# Editing an antibody Fv against a DUF551 domain-containing protein

The starting design is an antibody Fv modelled against a DUF551 domain-containing protein, whose sequence here may cover just one domain.

Target: MSTWKTISSAPLDQVVMTKIDDVDGCRNEQKLIQTQRDPGCRRIWWFPDMSMYVYYQPTHWRPVGEGA

Starting design: VH: EVQLVESGGGLVQPGGSLRLSCAASGFTLSIYVMNWVRQAPGKGLEWVGEIVSYGDEVTTHYAESVKGRFTISRDDSKNSLYLQMNSLKTEDTAVYYCAREGAPDPNGRRPHDGQEPWGQGTTVTVSS VL: DIVMTQTPLSLSVTPGQPASISCKSSQSLFEVKGITLLNWVLQKPGQSPQRLIYERSNRDSGVPDRFSGSGSGTDFTLKISRVEAEDVGVYYCMQFEGSPTFGQGTKLEIK

This is the structural model for those sequences.
Amino acid sequence: MSTWKTISSAPLDQVVMTKIDDVDGCRNEQKLIQTQRDPGCRRIWWFPDMSMYVYYQPTHWRPVGEGA
Amino acid sequence: EVQLVESGGGLVQPGGSLRLSCAASGFTLSIYVMNWVRQAPGKGLEWVGEIVSYGDEVTTHYAESVKGRFTISRDDSKNSLYLQMNSLKTEDTAVYYCAREGAPDPNGRRPHDGQEPWGQGTTVTVSS
Amino acid sequence: DIVMTQTPLSLSVTPGQPASISCKSSQSLFEVKGITLLNWVLQKPGQSPQRLIYERSNRDSGVPDRFSGSGSGTDFTLKISRVEAEDVGVYYCMQFEGSPTFGQGTKLEIK
Repeated sequence: MSTWKTISSAPLDQVVMTKIDDVDGCRNEQKLIQTQRDPGCRRIWWFPDMSMYVYYQPTHWRPVGEGA
Repeated sequence: EVQLVESGGGLVQPGGSLRLSCAASGFTLSIYVMNWVRQAPGKGLEWVGEIVSYGDEVTTHYAESVKGRFTISRDDSKNSLYLQMNSLKTEDTAVYYCAREGAPDPNGRRPHDGQEPWGQGTTVTVSS
Repeated sequence: DIVMTQTPLSLSVTPGQPASISCKSSQSLFEVKGITLLNWVLQKPGQSPQRLIYERSNRDSGVPDRFSGSGSGTDFTLKISRVEAEDVGVYYCMQFEGSPTFGQGTKLEIK
């Protein structure tokens, strides 16, 4: 059984399923990967192919493939 | 439409405190990186600090020049950003802007309205 | 922090002539699939700052194609192929790969 976790626990450099789930509802469910330049720097979320970063912060994540 | 409006600036003596507000409309600010940026008279732009949410965690970062004296906070129920400034110095005299980091729409390559929102600024004068 | 250093700090240009502004970072900036987290911001006289170029080389909506951004590593450049009167103002580079930092600004004036 897959469960959504808060984004604060998401791993670096690993493609995960993400979503926004806040007062405006669930949206933007998609695979993303996060990077961090150095410890203490901002974490940045990218599409899995690294072609573009997203300007928002996802709120939840889960491992890819656990939703089945 | 997307809008940011700063308020709360004024004249304050060195050592004093002041709280600036930034009201956001047209977007939910809590999922974006929000910044405070200042500009001293006749000088360039200086980043002051940021507030970033990682789910239920909120993280703030500050420029060294203000660390320990300034605190960024947010009230999601009012869709508002705040800058608490303590132990003010004359070198803190500036126009203070709030700004949303305006990356392209994740489903496209263009910003929604072609703008990265900055407020109009609010002026803080620290003088005896 | 990553220090951004702009040259020149002031630039006076005859209308129709090109202009070039350099921005150097104290640390190499990441490039991922042609994306560098570096913006150019323009502040026209009496106005709030506004973004001109995002991700090193992408023009914001409504920005004329005479503006172009380029560079890699530590060296970045904003070019204006033909300066016009409405281009006056102060140009800043900024990075947001780490904690955001701005260059000192380059004031562009018409000669």

All structures and outcomes are computed rather than measured, so every effect on binding is a prediction. Numbering runs sequentially along each chain, not by an antibody scheme.

Heavy-chain I31, Y32 and A103 cover the target's Y55 and Y56 patch, with I31 also hydrogen-bonded, backbone to backbone, to target Q57. Heavy-chain E50 and E101 form salt bridges with target R42, while heavy-chain Y54 lies against target S8 and R43. Light-chain V32, I35 and L37 meet a largely hydrophobic surface made of target I44, W46, M50 and Y53, and light-chain F30 and E97 engage target R37.

Each variant is built on and compared with the baseline, the best design so far.

## 1. Heavy-chain G108→D

Following heavy-chain G108→D, predicted binding to the target is essentially unaltered. Neither glycine nor aspartate keeps a contact with the target from this CDR-H3 position, so the added charge seems to have no partner. The starting design remains the baseline.

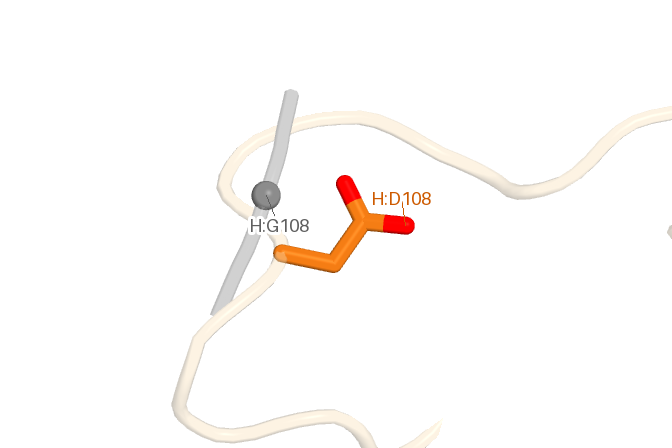
Heavy-chain G108→D, with the old side chain gray and the new one orange; target residues, blue in these close-ups, are too distant to appear here. Dashes in these pictures mark polar contacts in a single prediction; the text follows the consensus of the predictions, so the two can differ.

## 2. Heavy-chain V33→W, S53→P and Y54→W

Predicted binding, given heavy-chain V33→W, S53→P and Y54→W, drops sharply. In the baseline, heavy-chain V33 rests on target R42 and heavy-chain S53 grazes target Q57. Heavy-chain Y54 contacts target S8 and R43, hydrogen-bonding to the latter's backbone.

The variant cannot be placed reliably on the target, so its contacts are unknown. The bulky indoles might crowd the interface, or proline might distort CDR-H2, but no single edit can be blamed. None is kept.

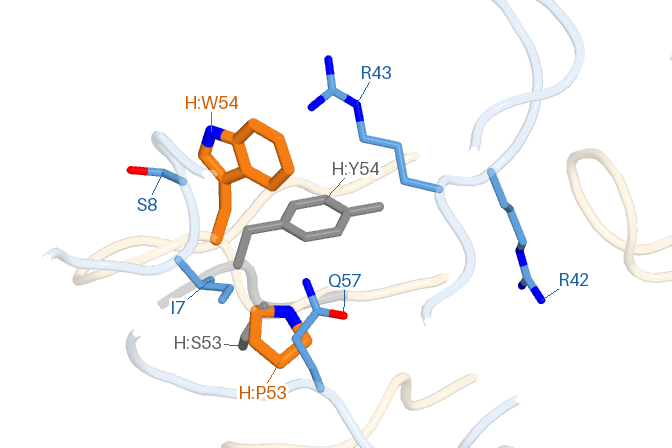
Heavy-chain Y54→W and S53→P, with target I7, S8, R42, R43 and Q57.

## 3. Heavy-chain T28→R

If we introduce heavy-chain T28→R, we expect tighter binding. This CDR-H1 threonine hydrogen-bonds to target D24, and arginine replaces that bond with a salt bridge. A long, positive side chain probably complements the carboxylate better than a short, neutral one. The variant becomes the baseline.

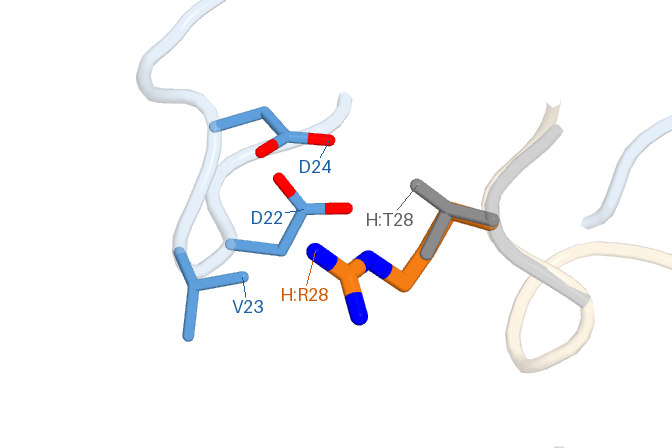
Heavy-chain T28→R beside target D22, V23 and D24.

## 4. Heavy-chain V33→Y and N107→A

Following heavy-chain V33→Y and N107→A, modelled binding is enhanced. In the current baseline, the CDR-H1 valine only brushes target R42 and Q57. Tyrosine lies against target R42 and hydrogen-bonds to the backbone of target R43. In CDR-H3, alanine gives up the asparagine's marginal contact with target Q30.

The tyrosine's reach is the likelier explanation, although the edits are not tested separately. Both enter the baseline.

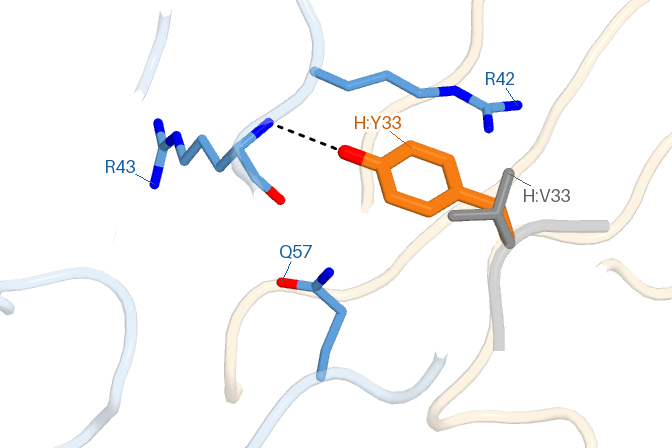
Heavy-chain V33→Y with target R42, R43 and Q57.

## 5. Heavy-chain Y33→V and P111→N

Computed binding to the target, given heavy-chain Y33→V and P111→N, drops. Returning to valine removes the hydrogen bond to target R43 and leaves only glancing contact with target R42 and Q57. The CDR-H3 proline rests on target Y56, whereas asparagine meets target N28 and hydrogen-bonds to target Q30.

Elsewhere, heavy-chain R110 gains contact with target Y55, but packing is lost between heavy-chain R28 and target D24, and between light-chain F96 and target Y53. The result fits a useful role for the tyrosine without isolating it. The baseline stands.

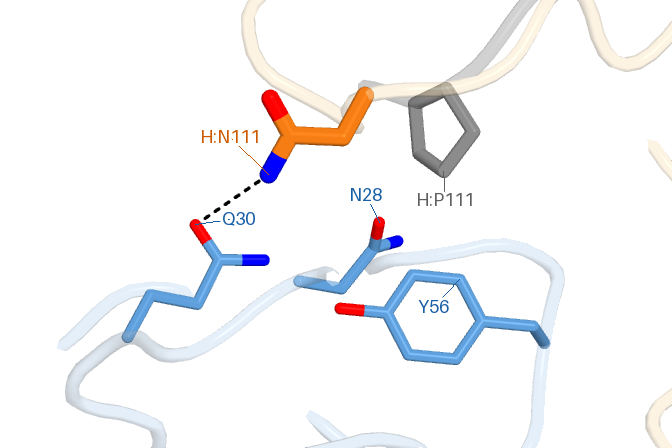
Heavy-chain P111→N with target N28, Q30 and Y56.

## 6. Heavy-chain Y33→W and R109→G, light-chain E55→A

If we introduce heavy-chain Y33→W and R109→G with light-chain E55→A, the prediction is steady binding. Tryptophan lacks the tyrosine's hydrogen bond but spreads across target R42, R43, I44 and Q57. Glycine loses the arginine's contact with target F47. Alanine trades the glutamate's hydrogen bond and packing with target Y53 for contact with target M52.

Among other shifts, heavy-chain E57 gains a salt bridge to target R43, and heavy-chain P111 leaves target Y56. Gains and losses may cancel. Heavy-chain W33 can apparently be accommodated, which suggests it does not explain variant 2 alone. None of the edits is carried forward.

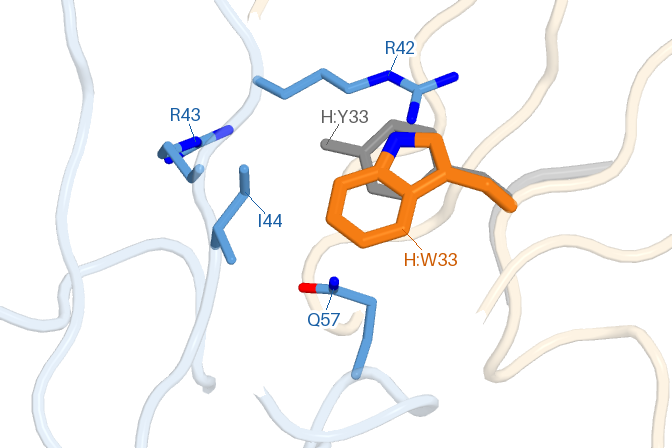
Heavy-chain Y33→W with target R42, R43, I44 and Q57.

## 7. Heavy-chain H112→R, light-chain F30→W and G98→R

Following heavy-chain H112→R with light-chain F30→W and G98→R, predicted binding is enhanced. Light-chain G98, in CDR-L3, only skims target R42, while its replacement forms a salt bridge with target D38 and lies along target G40 and C41. Light-chain F30 has little contact with target R37 in this baseline, and the larger tryptophan covers both target T35 and R37. Heavy-chain position 112 has no lasting target contact with either residue.

Charge pairing and broader packing plausibly explain the gain, though their shares are unknown. Heavy-chain R28 also shifts its packing from target D24 to V23, heavy-chain Y33 loses its hydrogen bond, and light-chain F96 leaves target Y53. All three edits join the baseline.

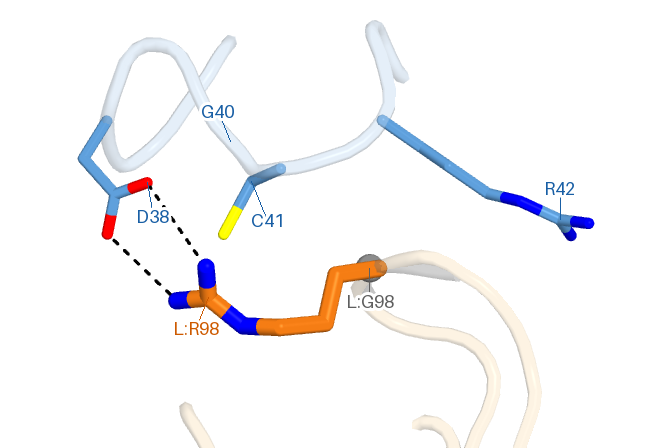
Light-chain G98→R with target D38, G40, C41 and R42.

## 8. Heavy-chain R28→Y and Y32→F, light-chain K33→H

Modelled binding, given heavy-chain R28→Y and Y32→F with light-chain K33→H, falls. The new tyrosine touches target V23 and D24 but cannot replace the arginine's salt bridge. Phenylalanine preserves the contacts with target Y55 and Y56. Histidine stays against target M50 but loses the lysine's hydrogen bond to the backbone of target D49.

Since packing largely survives, the lost polar interactions are the likelier cause. The baseline is unchanged.

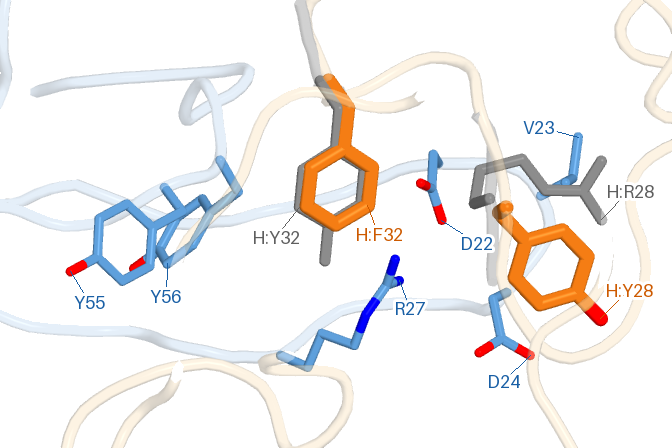
Heavy-chain R28→Y and Y32→F with target D22, V23, D24, R27, Y55 and Y56.

## 9. Heavy-chain Y32→N and E50→T

If we introduce heavy-chain Y32→N and E50→T, we expect looser binding. Tyrosine lies against target Y55 and Y56, whereas asparagine hardly reaches the former. Threonine, short and neutral, gives up the glutamate's salt bridge with target R42.

Either loss could account for the decline, and other contacts shift too, including loss of the hydrogen bond from light-chain K33 to target D49. Neither edit is kept.

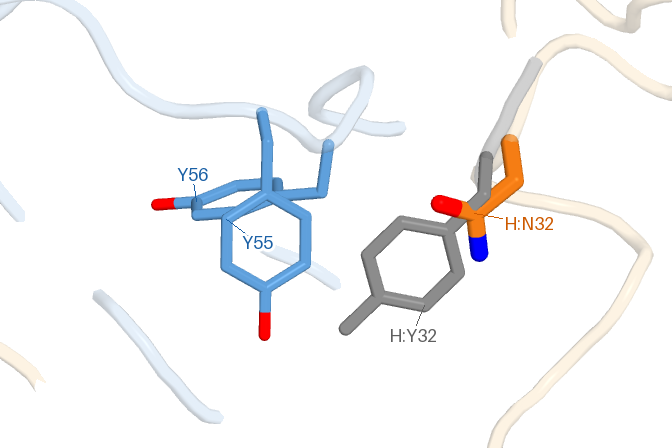
Heavy-chain Y32→N beside target Y55 and Y56.

## 10. Heavy-chain A103→G

Following heavy-chain A103→G, computed binding is about the same. Removing the methyl group thins the contact with target Y55, while heavy-chain D105 comes against target Y56. The methyl may contribute little, or the new CDR-H3 contact may compensate. The baseline keeps alanine.

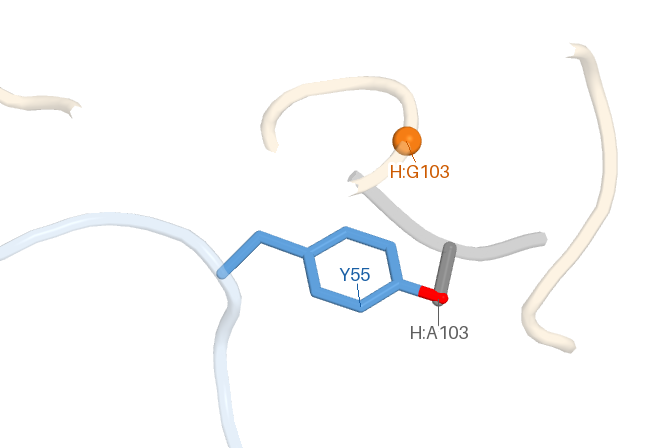
Heavy-chain A103→G beside target Y55.

## 11. Heavy-chain Y54→W and G102→V, light-chain L37→Y

Predicted binding, given heavy-chain Y54→W and G102→V with light-chain L37→Y, drops steeply. Tryptophan retains contact with target S8, R43 and Q57 and adds target I7. Valine rests against target Y55, which glycine only grazes. The light-chain tyrosine meets target I44 and Y53, as leucine does.

The contacts do not explain the loss. All three side chains grow, so crowding or loop strain is possible. Heavy-chain Y54→W also appears in variant 2, which makes it suspect but does not isolate it. The baseline stands.

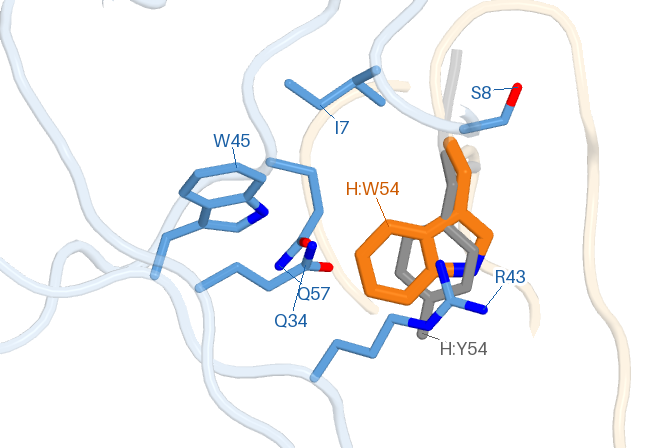
Heavy-chain Y54→W with target I7, S8, Q34, R43, W45 and Q57.

## 12. Heavy-chain P111→R

If we introduce heavy-chain P111→R, modelled binding holds steady. In this baseline the proline only brushes target V54, and arginine finds no stable partner, so little seems to be lost or gained. The edit is not kept.

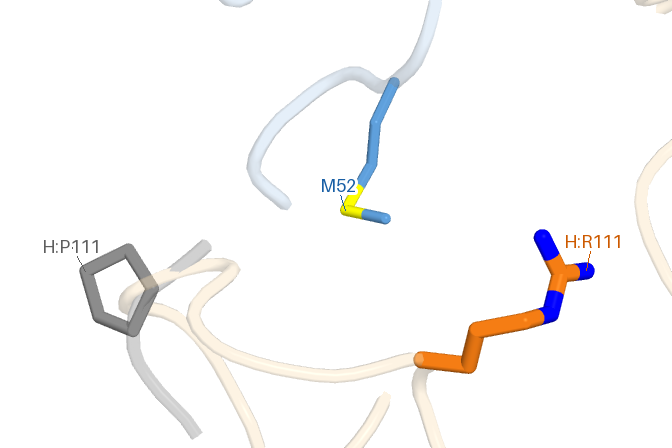
Heavy-chain P111→R near target M52, with the old binder laid onto the new pose.

## 13. Light-chain V32→E

Following light-chain V32→E, predicted binding is largely unaltered. Both residues lie against target W46 and M50, perhaps because glutamate's methylene groups can stand in for valine while its charge stays solvated.

Elsewhere, gains such as heavy-chain R110 meeting target Y55 accompany losses such as light-chain W30 leaving target T35. The baseline keeps valine.

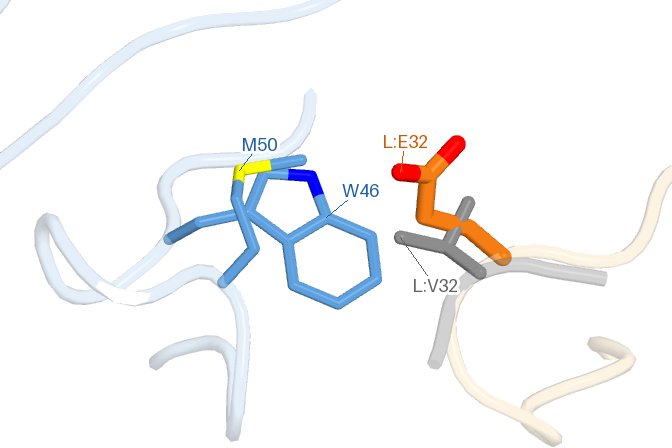
Light-chain V32→E with target W46 and M50.

## 14. Heavy-chain G102→N

Computed binding to the target, given heavy-chain G102→N, drops. Both residues make only faint contact with target Y55, so the contacts offer no explanation. Glycine may allow a backbone shape or close fit in CDR-H3 that larger residues disturb, an inference that also suits the valine in variant 11. Glycine stays.

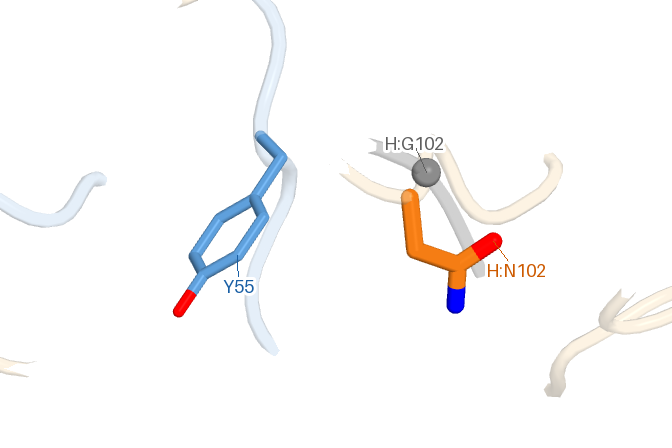
Heavy-chain G102→N beside target Y55.

## 15. Heavy-chain P111→K

If we introduce heavy-chain P111→K, we expect binding to stay about level. Lysine loses the proline's slight contact with target V54 and establishes none of its own. As with arginine here, a charge without a partner appears to add nothing. The baseline is retained.

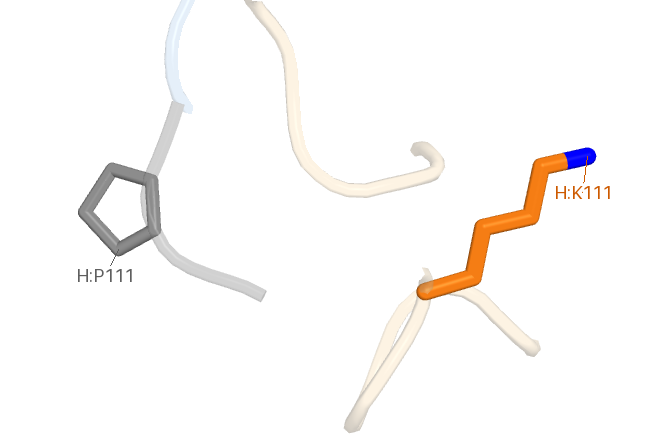
Heavy-chain P111→K, with the old binder laid onto the new pose and no target residue near enough to draw.

## The resulting design

The best design is variant 7, whose predicted binding is far better than that of the starting design. It carries heavy-chain T28→R, V33→Y, N107→A and H112→R, with light-chain F30→W and G98→R.

Final design: VH: EVQLVESGGGLVQPGGSLRLSCAASGFRLSIYYMNWVRQAPGKGLEWVGEIVSYGDEVTTHYAESVKGRFTISRDDSKNSLYLQMNSLKTEDTAVYYCAREGAPDPAGRRPRDGQEPWGQGTTVTVSS VL: DIVMTQTPLSLSVTPGQPASISCKSSQSLWEVKGITLLNWVLQKPGQSPQRLIYERSNRDSGVPDRFSGSGSGTDFTLKISRVEAEDVGVYYCMQFERSPTFGQGTKLEIK

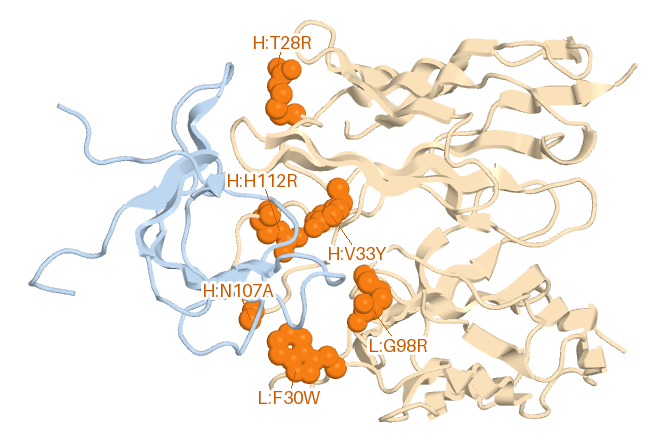
The whole final complex, with the target pale blue, the binder pale orange and side chains that differ from the start as orange spheres.

## What this target wants

The predictions favor charges that meet a partner. The clearest case is heavy-chain R28 against target D24. The best design also pairs light-chain R98 with target D38, light-chain E97 with target R37, heavy-chain E50 and E101 with target R42, and heavy-chain E57 with target R43, though none of these is tested alone.

They also favor aromatic side chains at heavy-chain 32 against target Y55 and Y56, at heavy-chain 33 against target R42, and at light-chain 30, where tryptophan covers target T35 and R37. This evidence comes from combined edits. Heavy-chain I31 and light-chain K33 supply hydrogen bonds to the target's backbone, while light-chain I35 and L37 provide aliphatic cover for target I44, W46 and Y53.

The predictions argue against replacing heavy-chain G102, and against combinations that remove salt bridges or aromatic contacts. Extra bulk at heavy-chain 54 or light-chain 37 and proline at heavy-chain 53 warrant caution, since each appears only in much poorer variants. Added charges at heavy-chain 108 and 111 or light-chain 32 are tolerated but bring no predicted gain.